# Antibody substitutions at an interface with the DNA polymerase III chi subunit

The target was the chi subunit of bacterial DNA polymerase III: MTRVDFYFNADDKAEVARKLAAKAYQAGQCALLYTADERLAGELDEGLWTAQPLAFIPHVRCGHPQAAATPILIGASDEGLKTHDLLINLADERPPQFSRFERLIEIVSRDPADRERARERYRFYQERGYPLHNVDLDKKNSR

The starting binder was an antibody Fv: VH: QVQLVQSGAEVKKPGASVKVSCKAFGYTFTDSAIHWVRQAPGQGLEWVGWIRPILNLTNYAQKFQGRVTMTRDTSISTAYMELSRLRSDDTAVYYCARLTQSYNSFDIWGQGTMVTVSS VL: DIQMTQSPSSVSASVGDRVTIACRASESIFTYLNWYQQRPGKAPQLLIYAADFLESGVPSRFSGSGSGTDFTLTINSLQPEDFATYYCQQGDNVPVTFGGGTKLEIK

Here is the predicted structure of the unmutated complex.
Amino acid sequence: MTRVDFYFNADDKAEVARKLAAKAYQAGQCALLYTADERLAGELDEGLWTAQPLAFIPHVRCGHPQAAATPILIGASDEGLKTHDLLINLADERPPQFSRFERLIEIVSRDPADRERARERYRFYQERGYPLHNVDLDKKNSR
Amino acid sequence: QVQLVQSGAEVKKPGASVKVSCKAFGYTFTDSAIHWVRQAPGQGLEWVGWIRPILNLTNYAQKFQGRVTMTRDTSISTAYMELSRLRSDDTAVYYCARLTQSYNSFDIWGQGTMVTVSS
Amino acid sequence: DIQMTQSPSSVSASVGDRVTIACRASESIFTYLNWYQQRPGKAPQLLIYAADFLESGVPSRFSGSGSGTDFTLTINSLQPEDFATYYCQQGDNVPVTFGGGTKLEIK
């Protein structure tokens, strides 16, 4: 059953997602960075090349011929994906494929409208009995 | 039944190399990373590195950089760890372990391979 | 690197006792804390992942708690087969690091 983690108080969702993807890759996991927004997908793609200049993180967009062999994917499709380790949701709605993954990370910014949409997704997972963890990014930052 | 089966015990002299095998059963070998973890006699667990078989991607602990090589043969679902220029403090049980799809835990471990380095 | 500190290093207890083992990370690892049991002469076995999720087939007398830097493994109603060494492991960053272990001895 998919485990769901809510990372809240994010100042920059894309940065949080890139850091989580980098951690997944460094440990040998695969991840799908879920978004249908082409502007955000481009930001994530470019950010993964530049966020850690001495660490190359292999990544491609969904639908790329190498998608099945690439540890980090960006997009809105799991078609052809061989492993379903981690789904990182950057959309404001629940990814329809989420239950295929061992783990789903939801990222919630400080924006009130974003928080309200995230509360709707949280209730969905909670009412259906998915295991939930809450991660307060302010506690990570206050270290 | 998912399992990892390792090669047998090895006795080596200082300066030699050892290659330990880890054969996967009951799951698709290319779906998961294989980590290597060692345990010196009476000691705790020390991470060596990992290989992700689908792209032959590797990551080694800094301590082992330049002395460890991890490879695989996907046709026989087998991962390998080779440690060169062996020293007496490399004496340990070497485990392979499957990385789980969540929280970077190891859900399946090989039985371990004792490597003894002595003159 | 994230250092993992376990306490106590050993504990003696009787069958039926409640035992608590602590693990502390040198920096926040959120809930990326995993627990293993290692019986003498055997490989480690995953007990708990993500601080408090019980691995399939692990008895319900085992439980985990904590987040951030402070984590606890609890064994309710200790059984003879629980005689082992217990390790915590952080899954937040590489290099992967383990606690020093807690040896549980049955009186």
């Amino acid at each position: 059953m998919t485990r769901v983690d809510f990372y809240f108080n994010a100042d920059d969702k894309a940065e949080v997602a890139r850091k989580l993807a980098a951690k997944a890759y460094q440990a040998g996991q695969c991840a799908l960075l879920y978004t249908a927004d082409e502007r955000l997908a481009g930001e994530l793609d470019e950010g993964l090349w530049t966020a850690q200049p001495l660490a190359f993180i292999p990544h491609v967009r969904c639908g790329h011929p190498q998608a099945a062999a690439t540890p980090i994917l960006i997009g809105a499709s799991d078609e052809g994906l061989k492993t379903h380790d981690l789904l990182i949701n950057l959309a404001d709605e629940r990814p329809p494929q989420f239950s295929r993954f061992e783990r789903l990370i939801e990222i919630v910014s400080r924006d009130p409208a974003d928080r309200e949409r995230a509360r709707e997704r949280y209730r969905f997972y909670q009412e259906r009995g998915y295991p939930l963890h809450n991660v307060d990014l302010d506690k990570k930052n206050s270290r | 039944q998912v399992q990892l089966v390792q090669s047998g015990a090895e006795v080596k002299k200082p300066g030699a190399s050892v290659k330990v095998s880890c054969k996967a059963f009951g799951y698709t070998f290319t779906d998961s990373a294989i980590h290597w973890v060692r345990q010196a006699p009476g000691q705790g667990l020390e991470w060596v590195g990992w290989i992700r078989p689908i792209l032959n991607l590797t990551n080694y602990a800094q301590k082992f950089q330049g002395r460890v090589t991890m490879t695989r043969d996907t046709s026989i679902s087998t991962a390998y760890m080779e440690l060169s220029r062996l020293r007496s403090d490399d004496t340990a049980v070497y485990y392979c372990a499957r990385l789980t799809q969540s929280y970077n835990s190891f859900d399946i471990w090989g039985q371990g391979t004792m490597v003894t380095v002595s003159s | 690197d994230i250092q993992m500190t376990q306490s106590p290093s050993s504990v003696s207890a009787s069958v039926g006792d409640r035992v608590t083992i602590a693990c502390r990370a040198s920096e926040s690892i959120f809930t990326y804390l995993n627990w293993y049991q290692q019986r003498p002469g055997k490989a480690p076995q995953l007990l708990i992942y993500a601080a408090d999720f019980l691995e399939s087939g692990v008895p319900s007398r085992f439980s985990g708690s904590g987040s951030g830097t402070d984590f606890t493994l609890t064994i309710n109603s200790l059984q003879p087969e629980d005689f082992a060494t217990y390790y915590c492991q952080q899954g937040d960053n590489v290099p992967v690091t383990f606690g020093g272990g807690t040896k549980l001895e049955i009186k």

Numbering runs sequentially along each chain. All structures and binding effects described here were computed, not measured.

The site centered on target residues K23 to Q29, where a helix ends in a loop. The heavy chain gripped this turn and reached the target's acidic D5, D85 and E102. The light chain covered target R3, R103 and a stretch running from P131 toward the C terminus. Each candidate was compared with the template, the best design up to that point.

## Heavy-chain N104S

The bottom line on N104S was much poorer predicted binding. In CDR-H3, the asparagine had rested against target A27 and hydrogen-bonded to Q29. With serine, the complex could not be placed reliably, so lost reach is only a possible explanation.

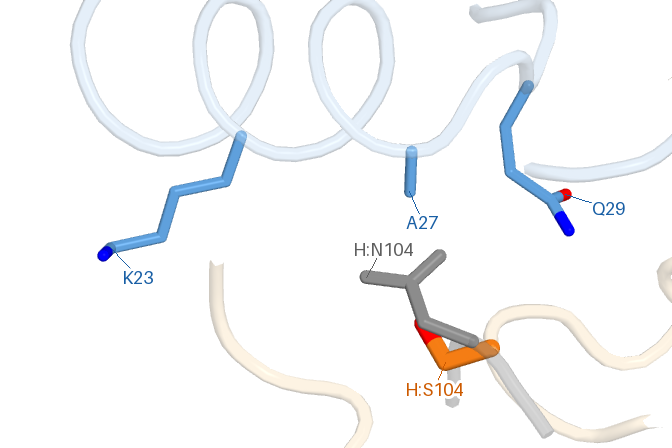
Heavy-chain N104S near target K23, A27 and Q29, with the old side chain gray, the new one orange and target residues blue. In every panel, a dashed line is a polar contact in that particular model; some don't hold up in repeat predictions, and the text doesn't count them.

## Light-chain Y32Q

The Y32Q change seemed to help predicted binding, and this candidate became the template. The CDR-L1 tyrosine had lain against target R103 and hydrogen-bonded to it, whereas glutamine only grazed it. Elsewhere, light-chain S28 bonded to the target K140 backbone, heavy-chain S102 met target E102, and light-chain V94 reached target A27 as heavy-chain N104 left it. The benefit may have come from this resettling.

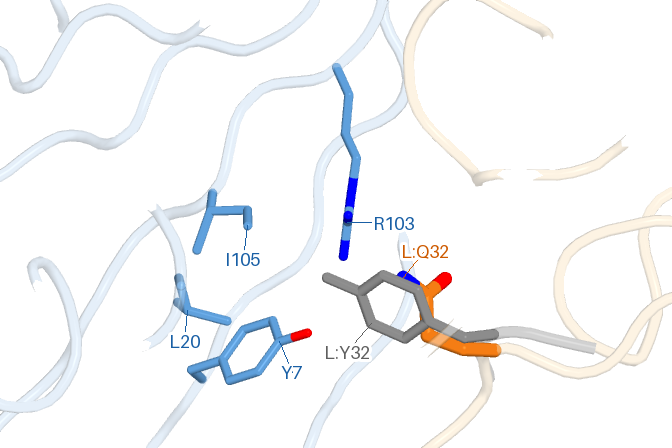
Light-chain Y32Q beside target Y7, L20, R103 and I105.

## Heavy-chain S102F/light-chain V94Y

When S102F/V94Y was modeled, the complex was greatly destabilized. The CDR-H3 serine had touched target E102 and R103, and the CDR-L3 valine target Q26 and A27. No dependable arrangement emerged with the aromatic pair. Crowding is plausible, but neither substitution could be blamed alone.

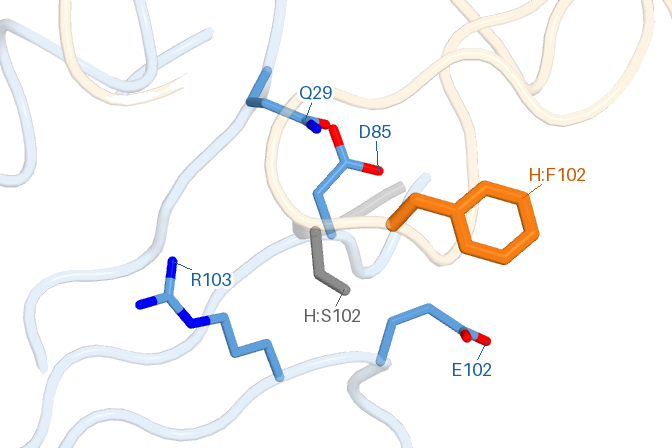
Heavy-chain S102F, laid onto the template's pose, near target Q29, D85, E102 and R103.

## Heavy-chain S102D

For S102D, the predicted binding verdict was strongly unfavorable. Aspartate left target E102 and R103 for a salt bridge with R3, while the light chain lost contacts with target R3, H133 and K140. Repulsion from E102 may have shifted the binder, costing more than the bridge repaid.

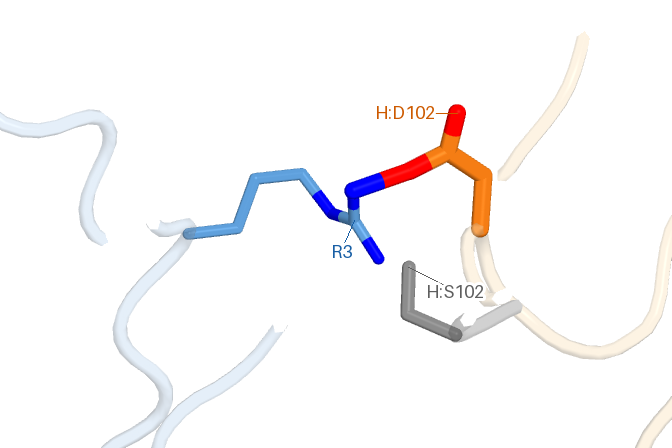
Heavy-chain S102D beside target R3, with the old binder laid onto the new pose.

## Light-chain S28R

The bottom line on S28R was essentially unchanged predicted binding. Serine's contacts with target K140 gave way to arginine hydrogen bonds with the backbone of target D136 and D138. This looked like an even trade, and the template kept serine.

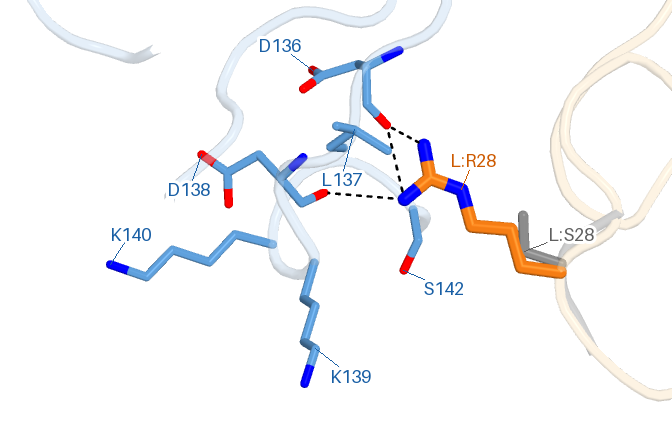
Light-chain S28R along target D136, D138 and K140.

## Heavy-chain I54V/light-chain V94W

The I54V/V94W change seemed to hurt predicted binding badly. Isoleucine had leaned on target K82 and valine on target Q26 and A27, but the new complex was too uncertain to interpret. A second poor result with an aromatic at light-chain 94 suggested limited room there, without isolating the cause.

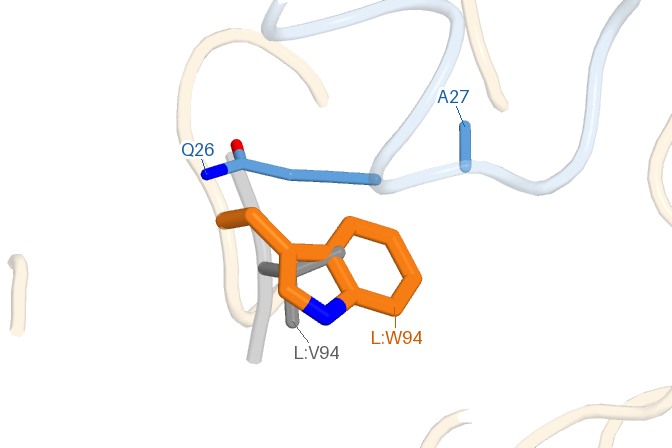
Light-chain V94W beside target Q26 and A27.

## Heavy-chain S102R/light-chain F53Y

When S102R/F53Y was modeled, the complex was about as stable as before, and neither substitution was kept. Arginine exchanged target E102 and R103 for the like-charged R3. In CDR-L2, tyrosine retained target H133, lost R3 and P131, and bonded to the L132 backbone. Gains and losses may have canceled.

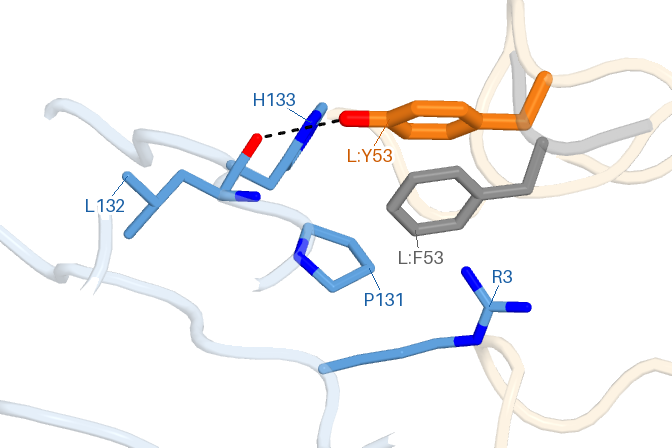
Light-chain F53Y near target R3, P131, L132 and H133.

## Heavy-chain N104G

For N104G, the computed verdict was unfavorable. Glycine scarcely reached target Q29 and lost asparagine's hydrogen bond, presumably leaving empty space in return. The contacts did not explain why serine had been more damaging on the earlier template.

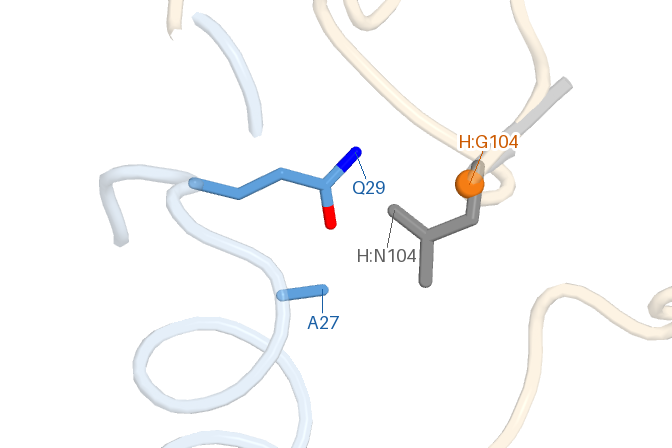
Heavy-chain N104G beside target A27 and Q29.

## Heavy-chain N59T

The bottom line on N59T was far weaker predicted binding. This CDR-H2 asparagine had hydrogen-bonded to the target Q26 backbone, while threonine made no lasting contact. Its hydroxyl sits closer to the main chain than asparagine's amide and probably could not span the gap.

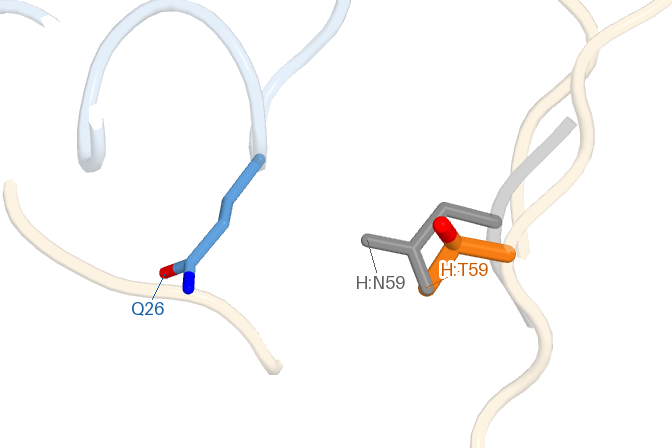
Heavy-chain N59T beside target Q26.

## Light-chain D52H

The D52H change seemed to hurt in the model. Aspartate had hydrogen-bonded to target H133, which histidine merely brushed. Light-chain S28 also lost target K140, and light-chain F53 lost target R3. A carboxylate was probably the better partner for the target's imidazole ring.

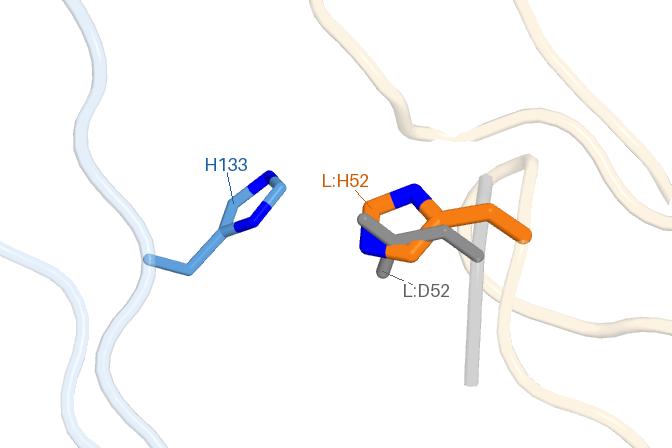
Light-chain D52H beside target H133.

## Heavy-chain I54L/T100S

When I54L/T100S was modeled, the complex was stabilized, and both substitutions entered the template. Leucine traded isoleucine's contact with target K82 for a faint one with A68. Serine preserved the hydrogen bond to target Q29, which used the binder's backbone. These small differences did not explain the gain or assign it to either substitution.

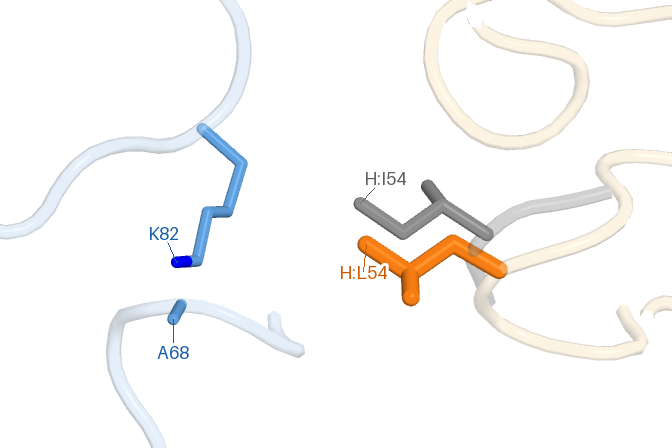
Heavy-chain I54L near target A68 and K82.

## Heavy-chain N104V

For N104V, the predicted verdict was favorable, and valine was carried forward. It gave up the hydrogen bond to target Q29 and nestled against A27. Heavy-chain Q101 gained a bond to target D85, although heavy-chain L99 and S100 loosened from Q29. A compact, branched, nonpolar side chain may have filled space that serine and glycine could not.

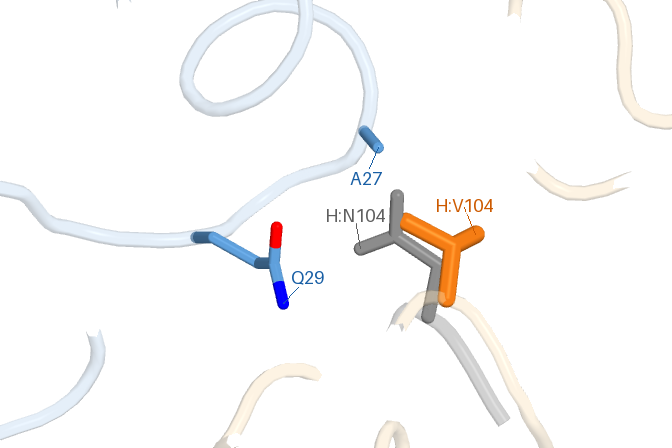
Heavy-chain N104V beside target A27 and Q29.

## Heavy-chain S100R/light-chain Q32E

The bottom line on S100R/Q32E was no clear change in predicted binding, so the template stood. Arginine, like serine, only skimmed target Q29. Glutamate turned a marginal contact with target R103 into a salt bridge but approached the acidic D5, so repulsion may have offset attraction.

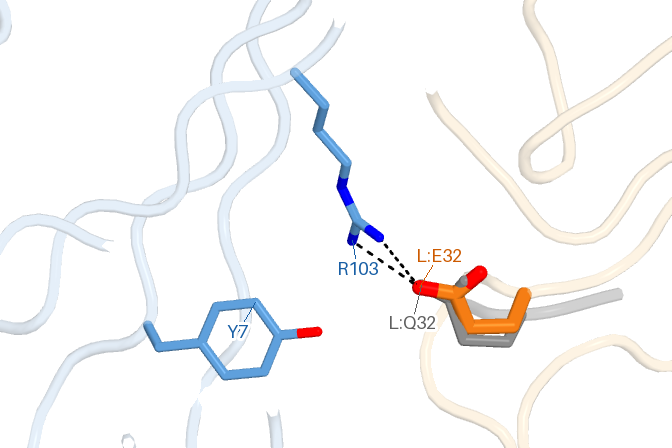
Light-chain Q32E near target Y7 and R103.

## Heavy-chain Q101R/light-chain F30G

The Q101R/F30G change seemed to do little to predicted binding and was not kept. Arginine replaced glutamine's hydrogen bond to target D85 with a salt bridge. Glycine surrendered most of phenylalanine's contact with target V135, L137 and K140, while light-chain T31 and D92 gained bonds to target H133 and K140, respectively. Opposing effects could have hidden each other.

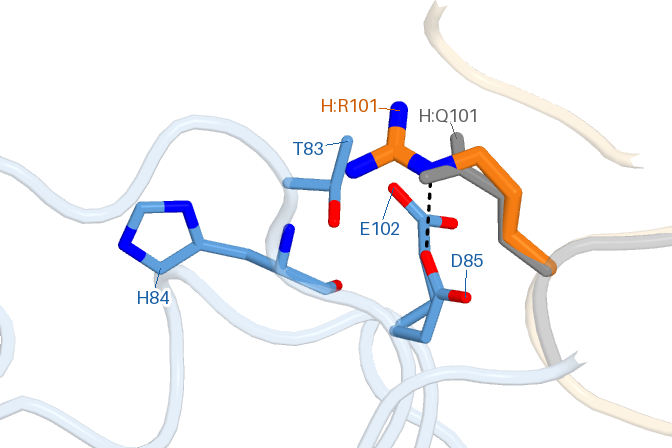
Heavy-chain Q101R near target T83, H84, D85 and E102.

## Heavy-chain S102R

When S102R was modeled alone, the complex was essentially unaffected, and serine stayed. Serine had touched target E102 and bonded through its backbone to Q29. Arginine lost that bond and formed a salt bridge with E102, perhaps offset by the nearby positive charge of target R3.

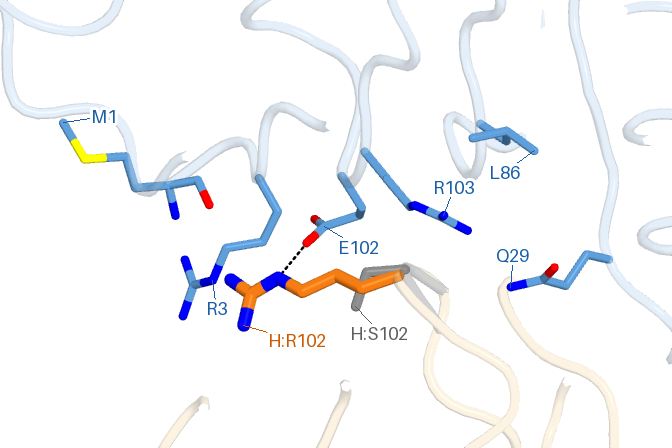
Heavy-chain S102R among target R3, Q29, E102 and R103.

## Heavy-chain Q101K/V104Q

For Q101K/V104Q, the computed verdict was unfavorable. Lysine remained against target D85 and E102 but lacked the hydrogen bond to D85. Glutamine at 104 kept target A27 and added a bond to the K23 backbone. The lost bond or the cost of burying a larger polar group could have been responsible.

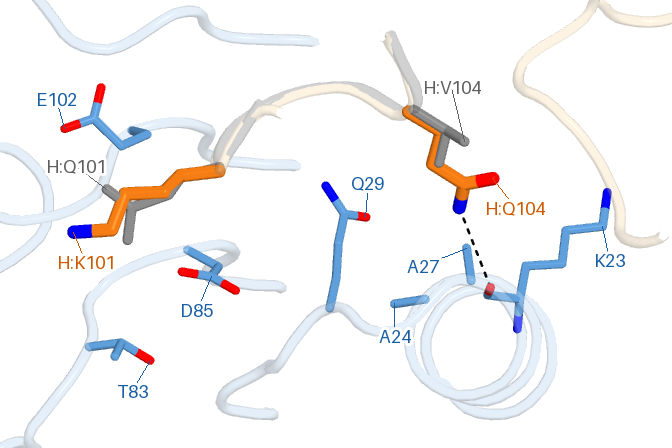
Heavy-chain Q101K/V104Q near target K23, A27, D85 and E102.

## Heavy-chain Y103W/light-chain Q32E

The bottom line on Y103W/Q32E was poorer predicted binding. Tryptophan retained target R3 and R103 but lost tyrosine's hydrogen bond to D5, and light-chain D52 lost its bond to target H133. Glutamate again bridged to target R103. Because Q32E had appeared in a neutral pair, the missing tyrosine hydroxyl was the likelier cause, though Y103W was never tested alone.

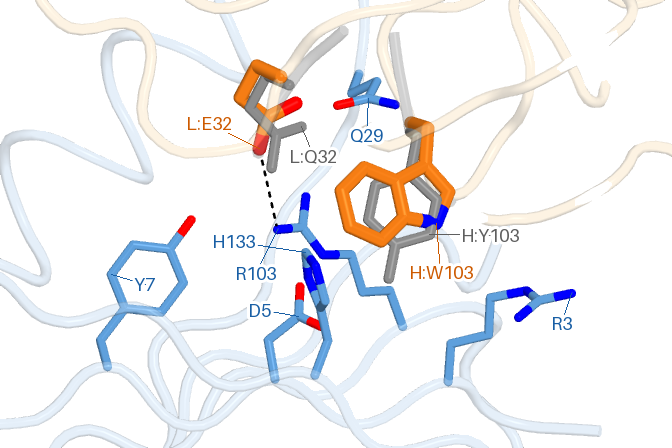
Heavy-chain Y103W/light-chain Q32E near target R3, D5, R103 and H133.

## The final design and what the target wants

The best design combined light-chain Y32Q with heavy-chain I54L/T100S/N104V: VH: QVQLVQSGAEVKKPGASVKVSCKAFGYTFTDSAIHWVRQAPGQGLEWVGWIRPLLNLTNYAQKFQGRVTMTRDTSISTAYMELSRLRSDDTAVYYCARLSQSYVSFDIWGQGTMVTVSS VL: DIQMTQSPSSVSASVGDRVTIACRASESIFTQLNWYQQRPGKAPQLLIYAADFLESGVPSRFSGSGSGTDFTLTINSLQPEDFATYYCQQGDNVPVTFGGGTKLEIK

It was predicted to bind far better than the start, with a confidently modeled interface.

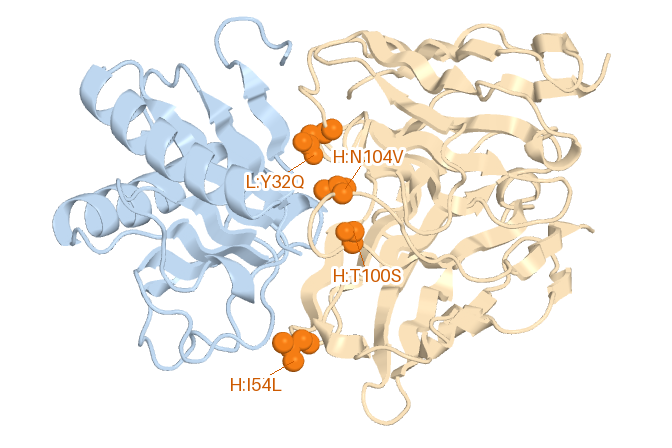
The final complex, with the target pale blue, the binder pale orange and side chains differing from the start as orange spheres.

The predictions favored hydrogen bonds to the backbone of target Q26 to G28, supplied by heavy-chain H35, W50, R52 and N59. Of these, only N59 was varied, and threonine was a poor replacement. They also favored a compact nonpolar residue at heavy-chain 104 against target A27 and, less certainly, polar partners for target D85 and D5 at heavy-chain 101 (glutamine or arginine) and 103 (tyrosine). On the light chain, they preferred aspartate at 52 facing target H133 and glutamine over tyrosine at 32.

The predictions argued against serine or glycine at heavy-chain 104 and aspartate at heavy-chain 102. Paired substitutions also cautioned against aromatics at heavy-chain 102 and light-chain 94. On this surface of interspersed acids and bases, no candidate whose substituted residue formed a new salt bridge improved predicted binding.